Scientist: The target is a DUF1828 domain-containing protein from Aeromonadaceae.

Target sequence: MLNRQCDYVLTGESPVHAHIVVNPTGWLEVEIAERGQCFVAELDKVFFRRGEQGMQLVCECAARQVSLSLESQDAFELYRMIDDARQELECLMCDL

Starting nanobody: EVQLVESGGGLVQAGGSLRLSCVASGIIIRTNTMAWYRQPPGNERDWVATIEGGRTHYADSVKGRFTVSRDNAKNTLYLQMNSLEPEDTATYYCWDFRSDIWGQGTLVTVSS

Colleague: All structures and binding outcomes here are computed, and none has been checked by experiment.

Scientist: Numbering sequentially along each chain, what does R98F in the binder's CDR3 do to target engagement?

Colleague: It probably strengthens it. Arg98 only grazes the target's Phe76, whereas Phe98 rests against both Phe76 and Tyr79. These helical aromatics seem to prefer another ring to a charged side chain. The binder's Glu52 also gains contact with the target's Phe47. This mutant becomes the baseline.

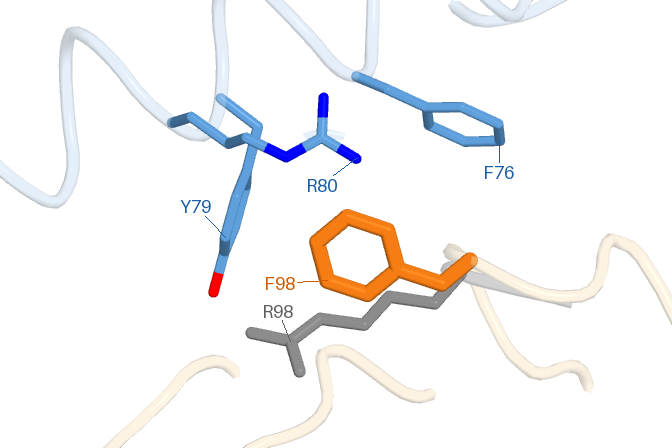
R98F beside target Phe76, Tyr79 and Arg80, with the old side chain gray, the new one orange and target residues blue. The close-ups each come from a single predicted structure, whose polar contacts are dashed; only those that persist from model to model count as bonds in the text.

Scientist: In what direction, if any, would F97L move binding?

Colleague: Sharply downward, by prediction. Phe97 in CDR3 nestles among the target's Phe48, Met55, Ala75, Phe76 and Tyr79. With leucine, no reliable complex emerges, suggesting that this pocket needs more than hydrophobicity.

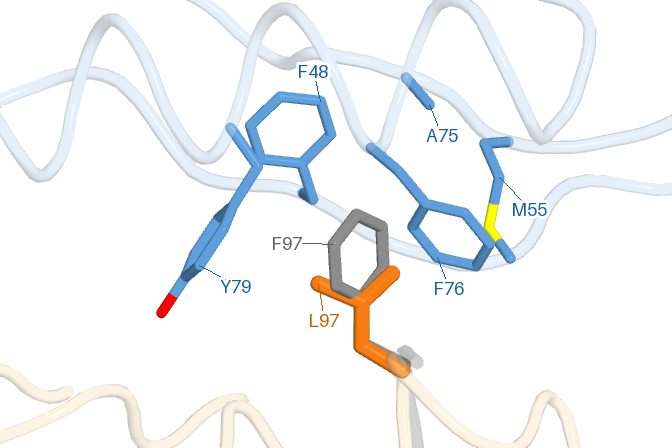
F97L with target Phe48, Met55, Ala75, Phe76 and Tyr79.

Scientist: Consider R55W+H57N+D100E. Does it raise, lower or preserve binding?

Colleague: It lowers predicted binding greatly, leaving the binder's placement uncertain. In the baseline, CDR2's Arg55 lies against target Asp44 and Arg86, and His57 against target Phe47. CDR3's Asp100 touches target Met55 and forms a salt bridge with Arg50. With all three changed, the cause can't be isolated.

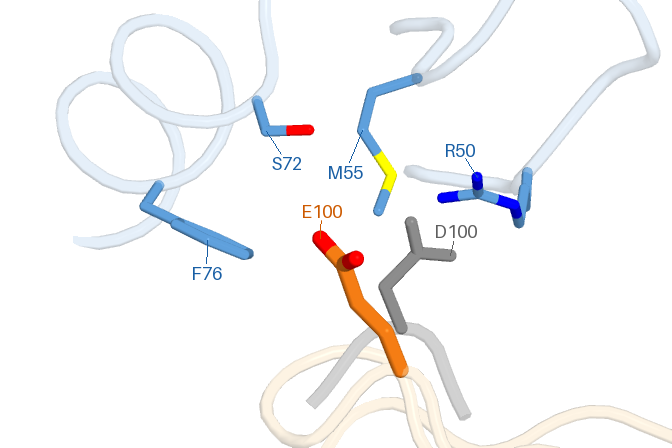
D100E with target Arg50, Met55, Ser72 and Phe76.

Scientist: Does H57Y+F97Y+D100N impair binding?

Colleague: Yes, severely in the prediction, with no dependable pose. Tyr97 would bring a hydroxyl into a largely nonpolar pocket, and Asn100 lacks the charge that pairs with target Arg50. Either could matter, as could Tyr57 beside target Phe47.

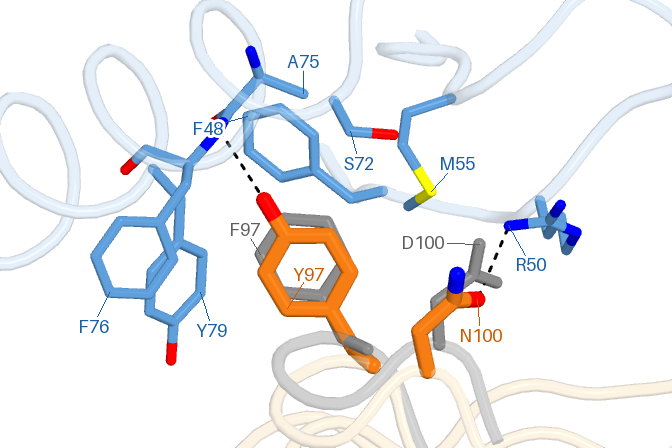
F97Y and D100N with target Phe48, Arg50, Met55, Ser72, Ala75, Phe76 and Tyr79.

Scientist: Predict the consequence of E52D in CDR2.

Colleague: Probably stronger engagement. Glu52 packs against target Phe47 and Tyr79, hydrogen-bonds to the Phe48 backbone and forms a salt bridge with Arg86. Asp52 keeps the bridge and trades the rest for a hydrogen bond to Tyr79. The shorter side chain may position its carboxylate better. It joins Phe98 in the baseline.

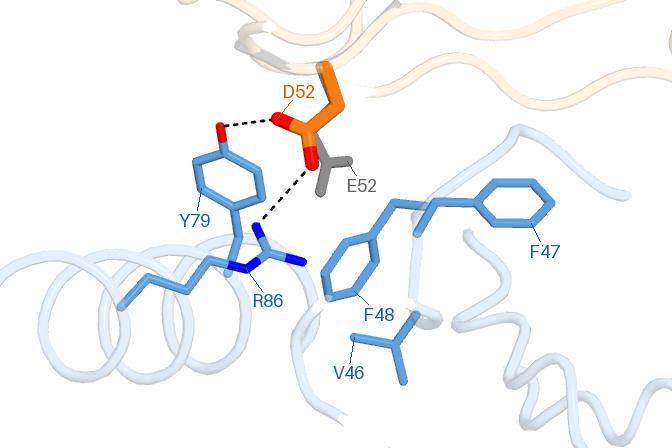
E52D with target Val46, Phe47, Phe48, Tyr79 and Arg86.

Scientist: Which way does T33I+F97Y+D100T move binding?

Colleague: Far downward, the prediction says, and no convincing complex forms. Thr33 in CDR1 only skims target Phe48 and Tyr79. The other mutations again alter the pocket ring and remove the charge facing target Arg50, but their shares can't be separated.

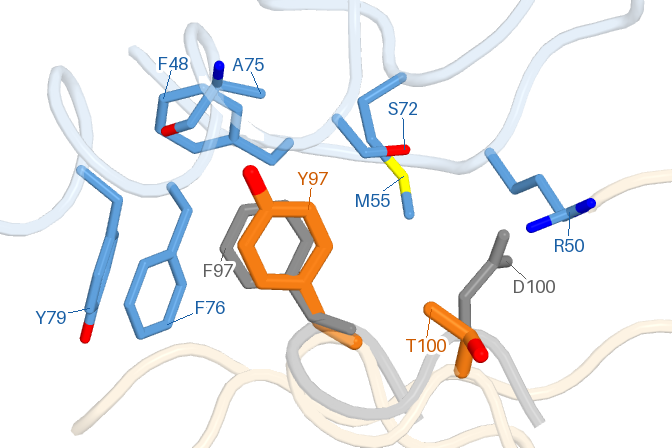
F97Y and D100T with target Phe48, Arg50, Met55, Ser72, Ala75, Phe76 and Tyr79.

Scientist: Take T31Y+D52N+F98S. Is binding raised, lowered or preserved?

Colleague: It is expected to fall steeply, and the pose is unresolved. CDR1's Thr31 hardly reaches target Tyr79. Asn52 cannot form the salt bridge to target Arg86, and Ser98 has no ring to offer Phe76 and Tyr79, so the losses may compound.

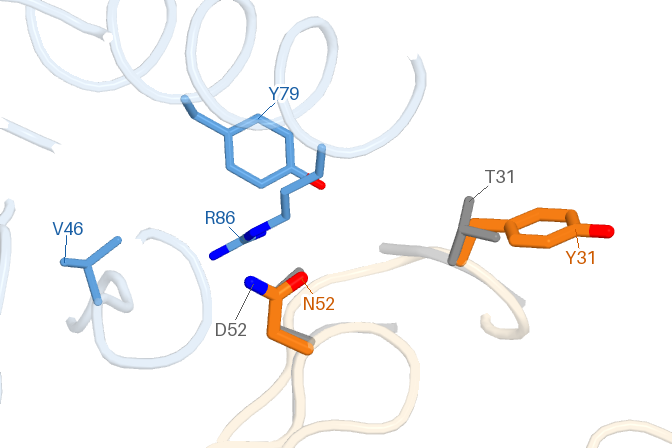
D52N and T31Y with target Val46, Tyr79 and Arg86.

Scientist: Does T33L impair binding?

Colleague: Yes, predicted binding is weaker. Leucine packs against target Phe48 and Tyr79, which threonine merely brushes. That looks like a gain, so the contacts don't explain the decline.

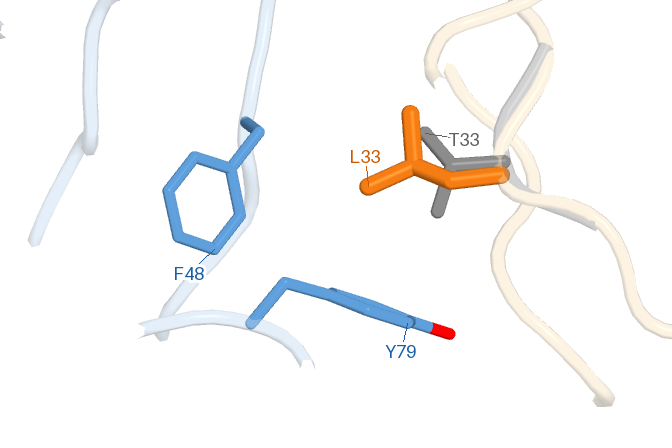
T33L with target Phe48 and Tyr79.

Scientist: What do you expect from H57N+W95G+D100E?

Colleague: Probably much weaker engagement, without a trustworthy pose. Trp95 in CDR3 spans target Arg49, Arg50 and Met55, and glycine removes that whole side chain. The binder's contacts from His57 to Phe47 and from Asp100 to Arg50 are altered too, so glycine isn't the only suspect.

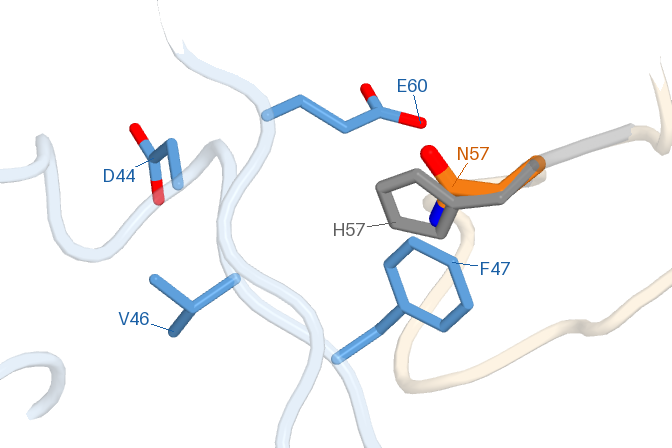
H57N, overlaid on the baseline's pose, with target Asp44, Val46, Phe47 and Glu60.

Scientist: In what direction would F97V move binding?

Colleague: Steeply downward, as modelled. Of the target residues around Phe97, valine reaches only Met55, and the binder's Asp100 loses its own Met55 contact. Valine appears too small for the pocket.

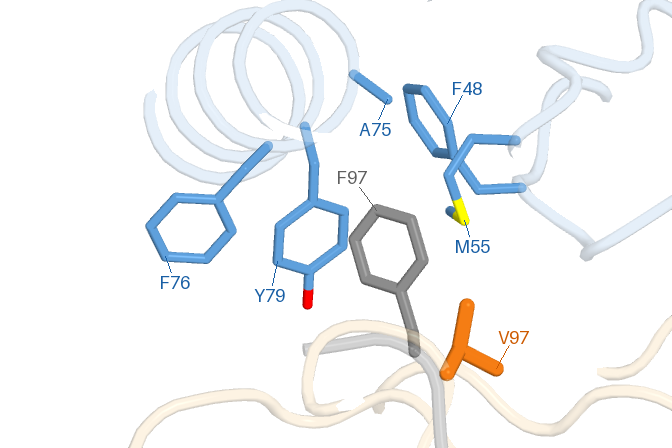
F97V with target Phe48, Met55, Ala75, Phe76 and Tyr79.

Scientist: Consider F97I. Does it raise, lower or preserve binding?

Colleague: It lowers computed binding a great deal. Ile97 keeps only target Phe48 from the pocket and adds a backbone hydrogen bond to Arg50. The binder's Phe98 picks up Phe48, Met55 and Ala75, but its Trp95 loses Arg49 and Met55, and its Thr50 loses Phe47. As with leucine and valine, an aliphatic side chain seems unable to replace the broad, flat ring.

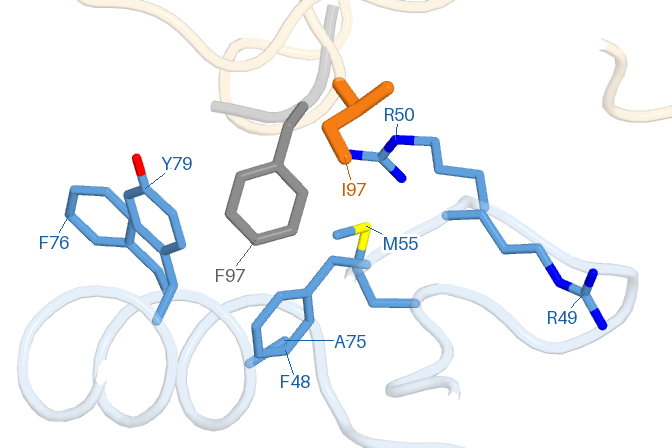
F97I with target Phe48, Arg49, Arg50, Met55, Ala75, Phe76 and Tyr79.

Scientist: Does W95D impair binding?

Colleague: Yes, it is predicted to. Asp95 forms a salt bridge with target Arg50, and binder residues 96, 97 and 99 gain backbone hydrogen bonds to that arginine. But tryptophan's contacts with Arg49 and Met55 vanish, the binder's Asp100 stops packing against Arg50 and Met55, and its Thr50 leaves Phe47. The polar gains apparently don't repay the lost packing.

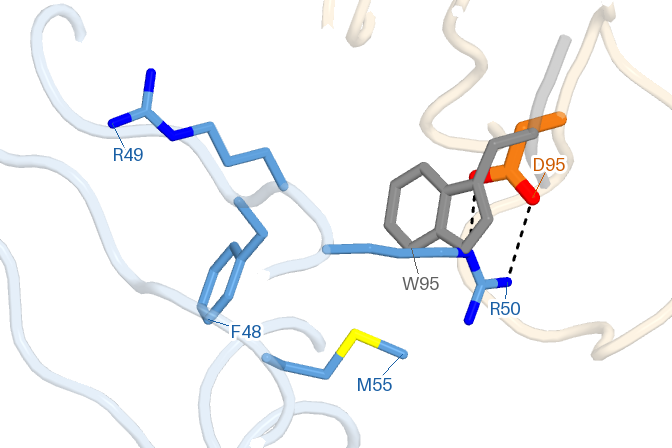
W95D with target Phe48, Arg49, Arg50 and Met55.

Scientist: Predict the consequence of F98E.

Colleague: Probably far weaker engagement. Glutamate makes only glancing contact with target Phe76 and Tyr79, where phenylalanine sits snugly. Like the original arginine, it suggests that a charged side chain suits this aromatic surface poorly.

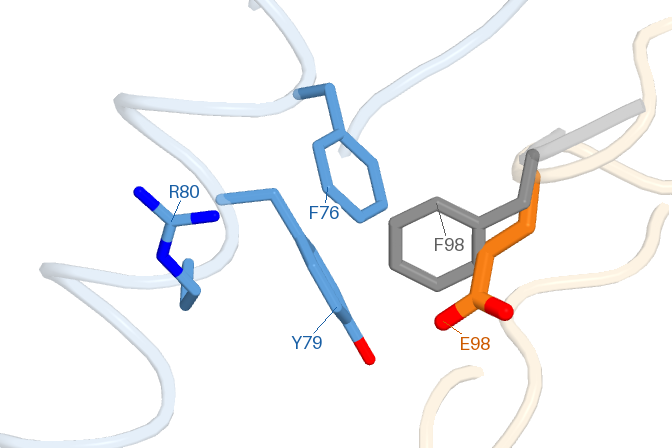
F98E with target Phe76, Tyr79 and Arg80.

Scientist: Which way would W95P move binding?

Colleague: Far downward in the prediction, with no settled pose. Proline cannot cover target Arg49, Arg50 and Met55 as tryptophan does, and it may also distort the backbone at the base of CDR3.

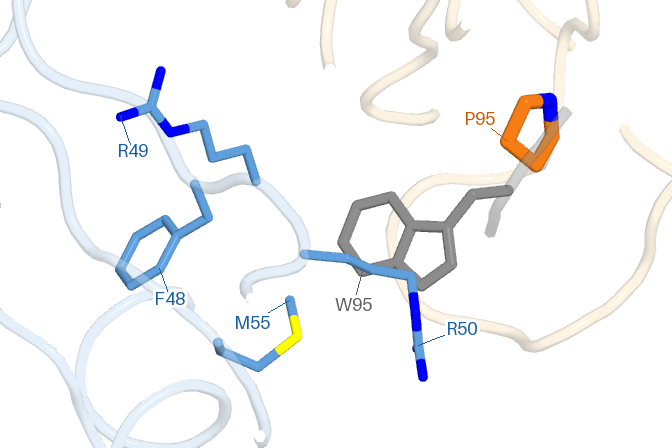
W95P with target Phe48, Arg49, Arg50 and Met55.

Scientist: Does T33V raise, lower or preserve binding?

Colleague: It lowers predicted binding. Valine turns threonine's faint touch on target Tyr79 into packing, but the binder's Thr50 loses target Phe47. Both valine and leucine lack threonine's hydroxyl, so that group may matter, though the contacts don't show how.

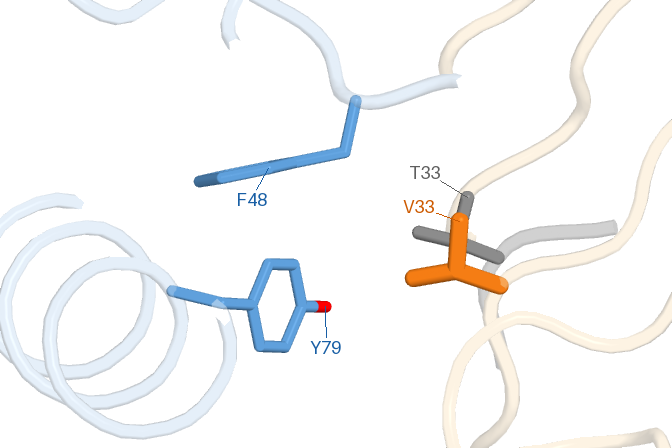
T33V with target Phe48 and Tyr79.

Scientist: Does D52S+R55Y+F98I impair binding?

Colleague: Yes, heavily, as computed. Ser52 loses the hydrogen bond to target Tyr79 and the salt bridge to Arg86. Tyr55 still lies against target Asp44 and Arg86 and avoids the like-charge pairing with Arg86, but gives up the baseline's salt bridge to Asp44. Ile98 keeps Tyr79 and loses Phe76. Any of these could contribute.

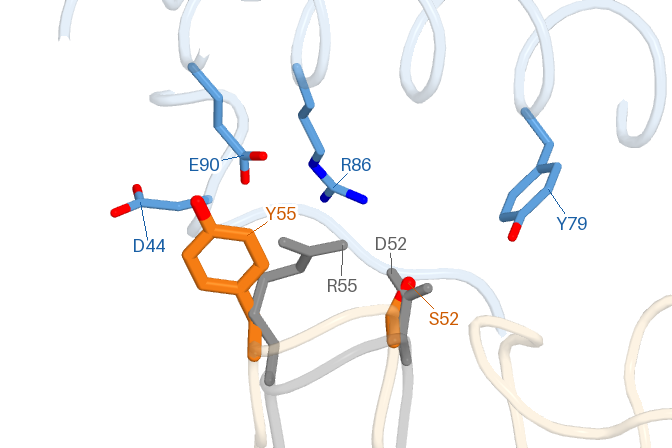
R55Y and D52S with target Asp44, Tyr79, Arg86 and Glu90.

Scientist: What follows for engagement from N32R+G54S+H57F?

Colleague: It is probably stronger. His57 packs only against target Phe47, while Phe57 extends across Lys45, Phe47 and Glu60. Positions 32 in CDR1 and 54 in CDR2 make no lasting target contact before or after. The broader ring contact is a plausible explanation, but indirect effects of the other mutations can't be excluded. All three enter the baseline.

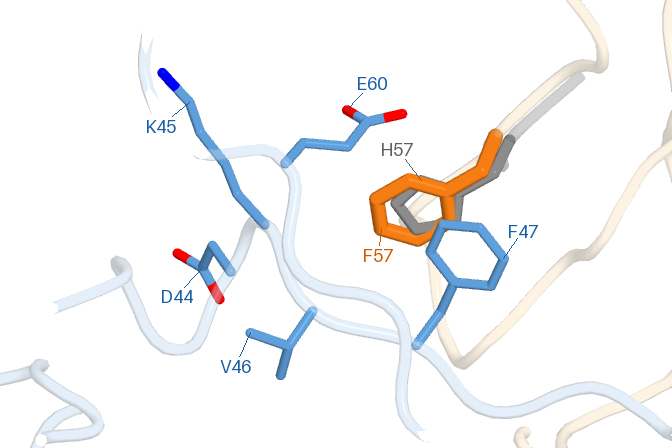
H57F with target Asp44, Lys45, Val46, Phe47 and Glu60.

Scientist: In what direction would D52N+R55P+F57V move binding?

Colleague: Sharply downward, by prediction, and no credible complex remains. The mutations remove the charges that pair with target Arg86 and Asp44, along with the ring over Phe47. Proline may also reshape CDR2, so no single cause stands out.

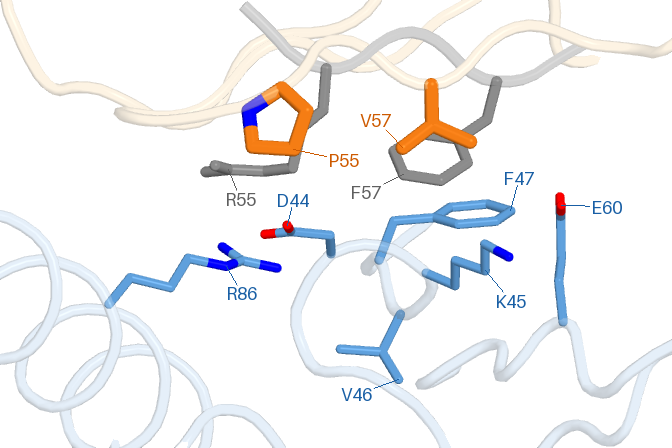
F57V and R55P with target Asp44, Lys45, Val46, Phe47, Glu60 and Arg86.

Scientist: Consider S99T. Does it raise, lower or preserve binding?

Colleague: It roughly preserves predicted binding. Neither serine nor threonine at this CDR3 position holds a steady contact with the target, so the extra methyl probably has little to act on. The baseline keeps serine.

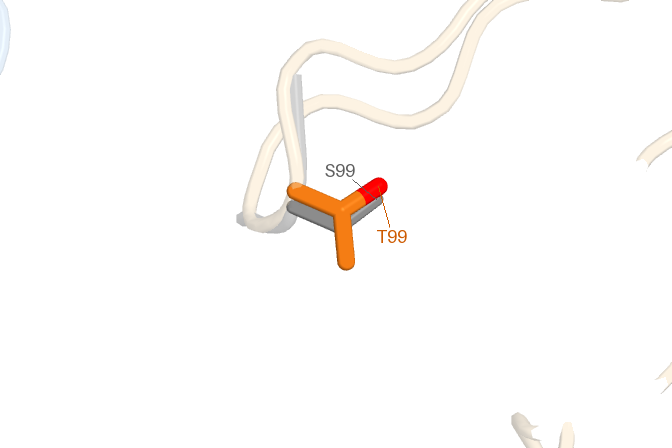
S99T, with no target residue near enough to draw.

Scientist: Which design is best overall?

Colleague: The one carrying N32R+E52D+G54S+H57F+R98F. Its modelled interface is confident, and it is predicted to bind far better than the starting nanobody.

Final sequence: EVQLVESGGGLVQAGGSLRLSCVASGIIIRTRTMAWYRQPPGNERDWVATIDGSRTFYADSVKGRFTVSRDNAKNTLYLQMNSLEPEDTATYYCWDFFSDIWGQGTLVTVSS

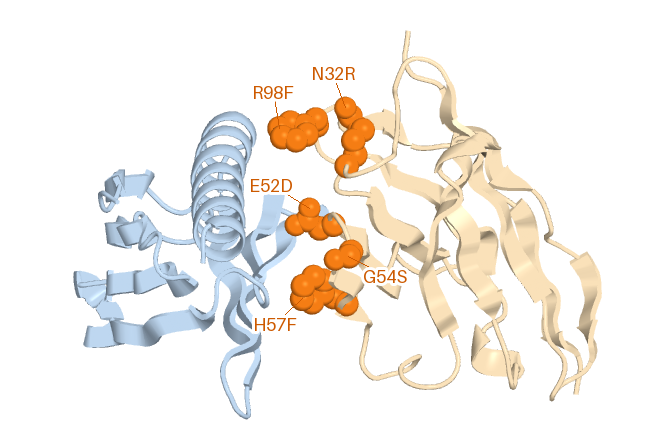
The final complex, with the target pale blue, the binder pale orange and side chains that differ from the start as orange spheres.

Scientist: What does this target want from a binder?

Colleague: The predictions favor an aromatic core in CDR3: Phe97 in the pocket of target Phe48, Met55, Ala75, Phe76 and Tyr79, Phe98 against Phe76 and Tyr79, and Trp95 across Arg49, Arg50 and Met55. They also favor a short acid at binder position 52, pairing with target Tyr79 and Arg86.

Less certainly, because these positions change only alongside others, they favor the binder's Phe57 over target Phe47, its Arg55 opposite Asp44 and its Asp100 opposite Arg50. In the framework, Tyr37 and Trp102 also contact target Arg50, and Trp47 meets Phe47 and Arg49, though none is varied.

They disfavor aliphatic side chains at binder position 97, charges at 98, aspartate or proline at 95, and leucine or valine in place of Thr33. Added contacts alone don't ensure better predicted binding, especially when they cost aromatic packing.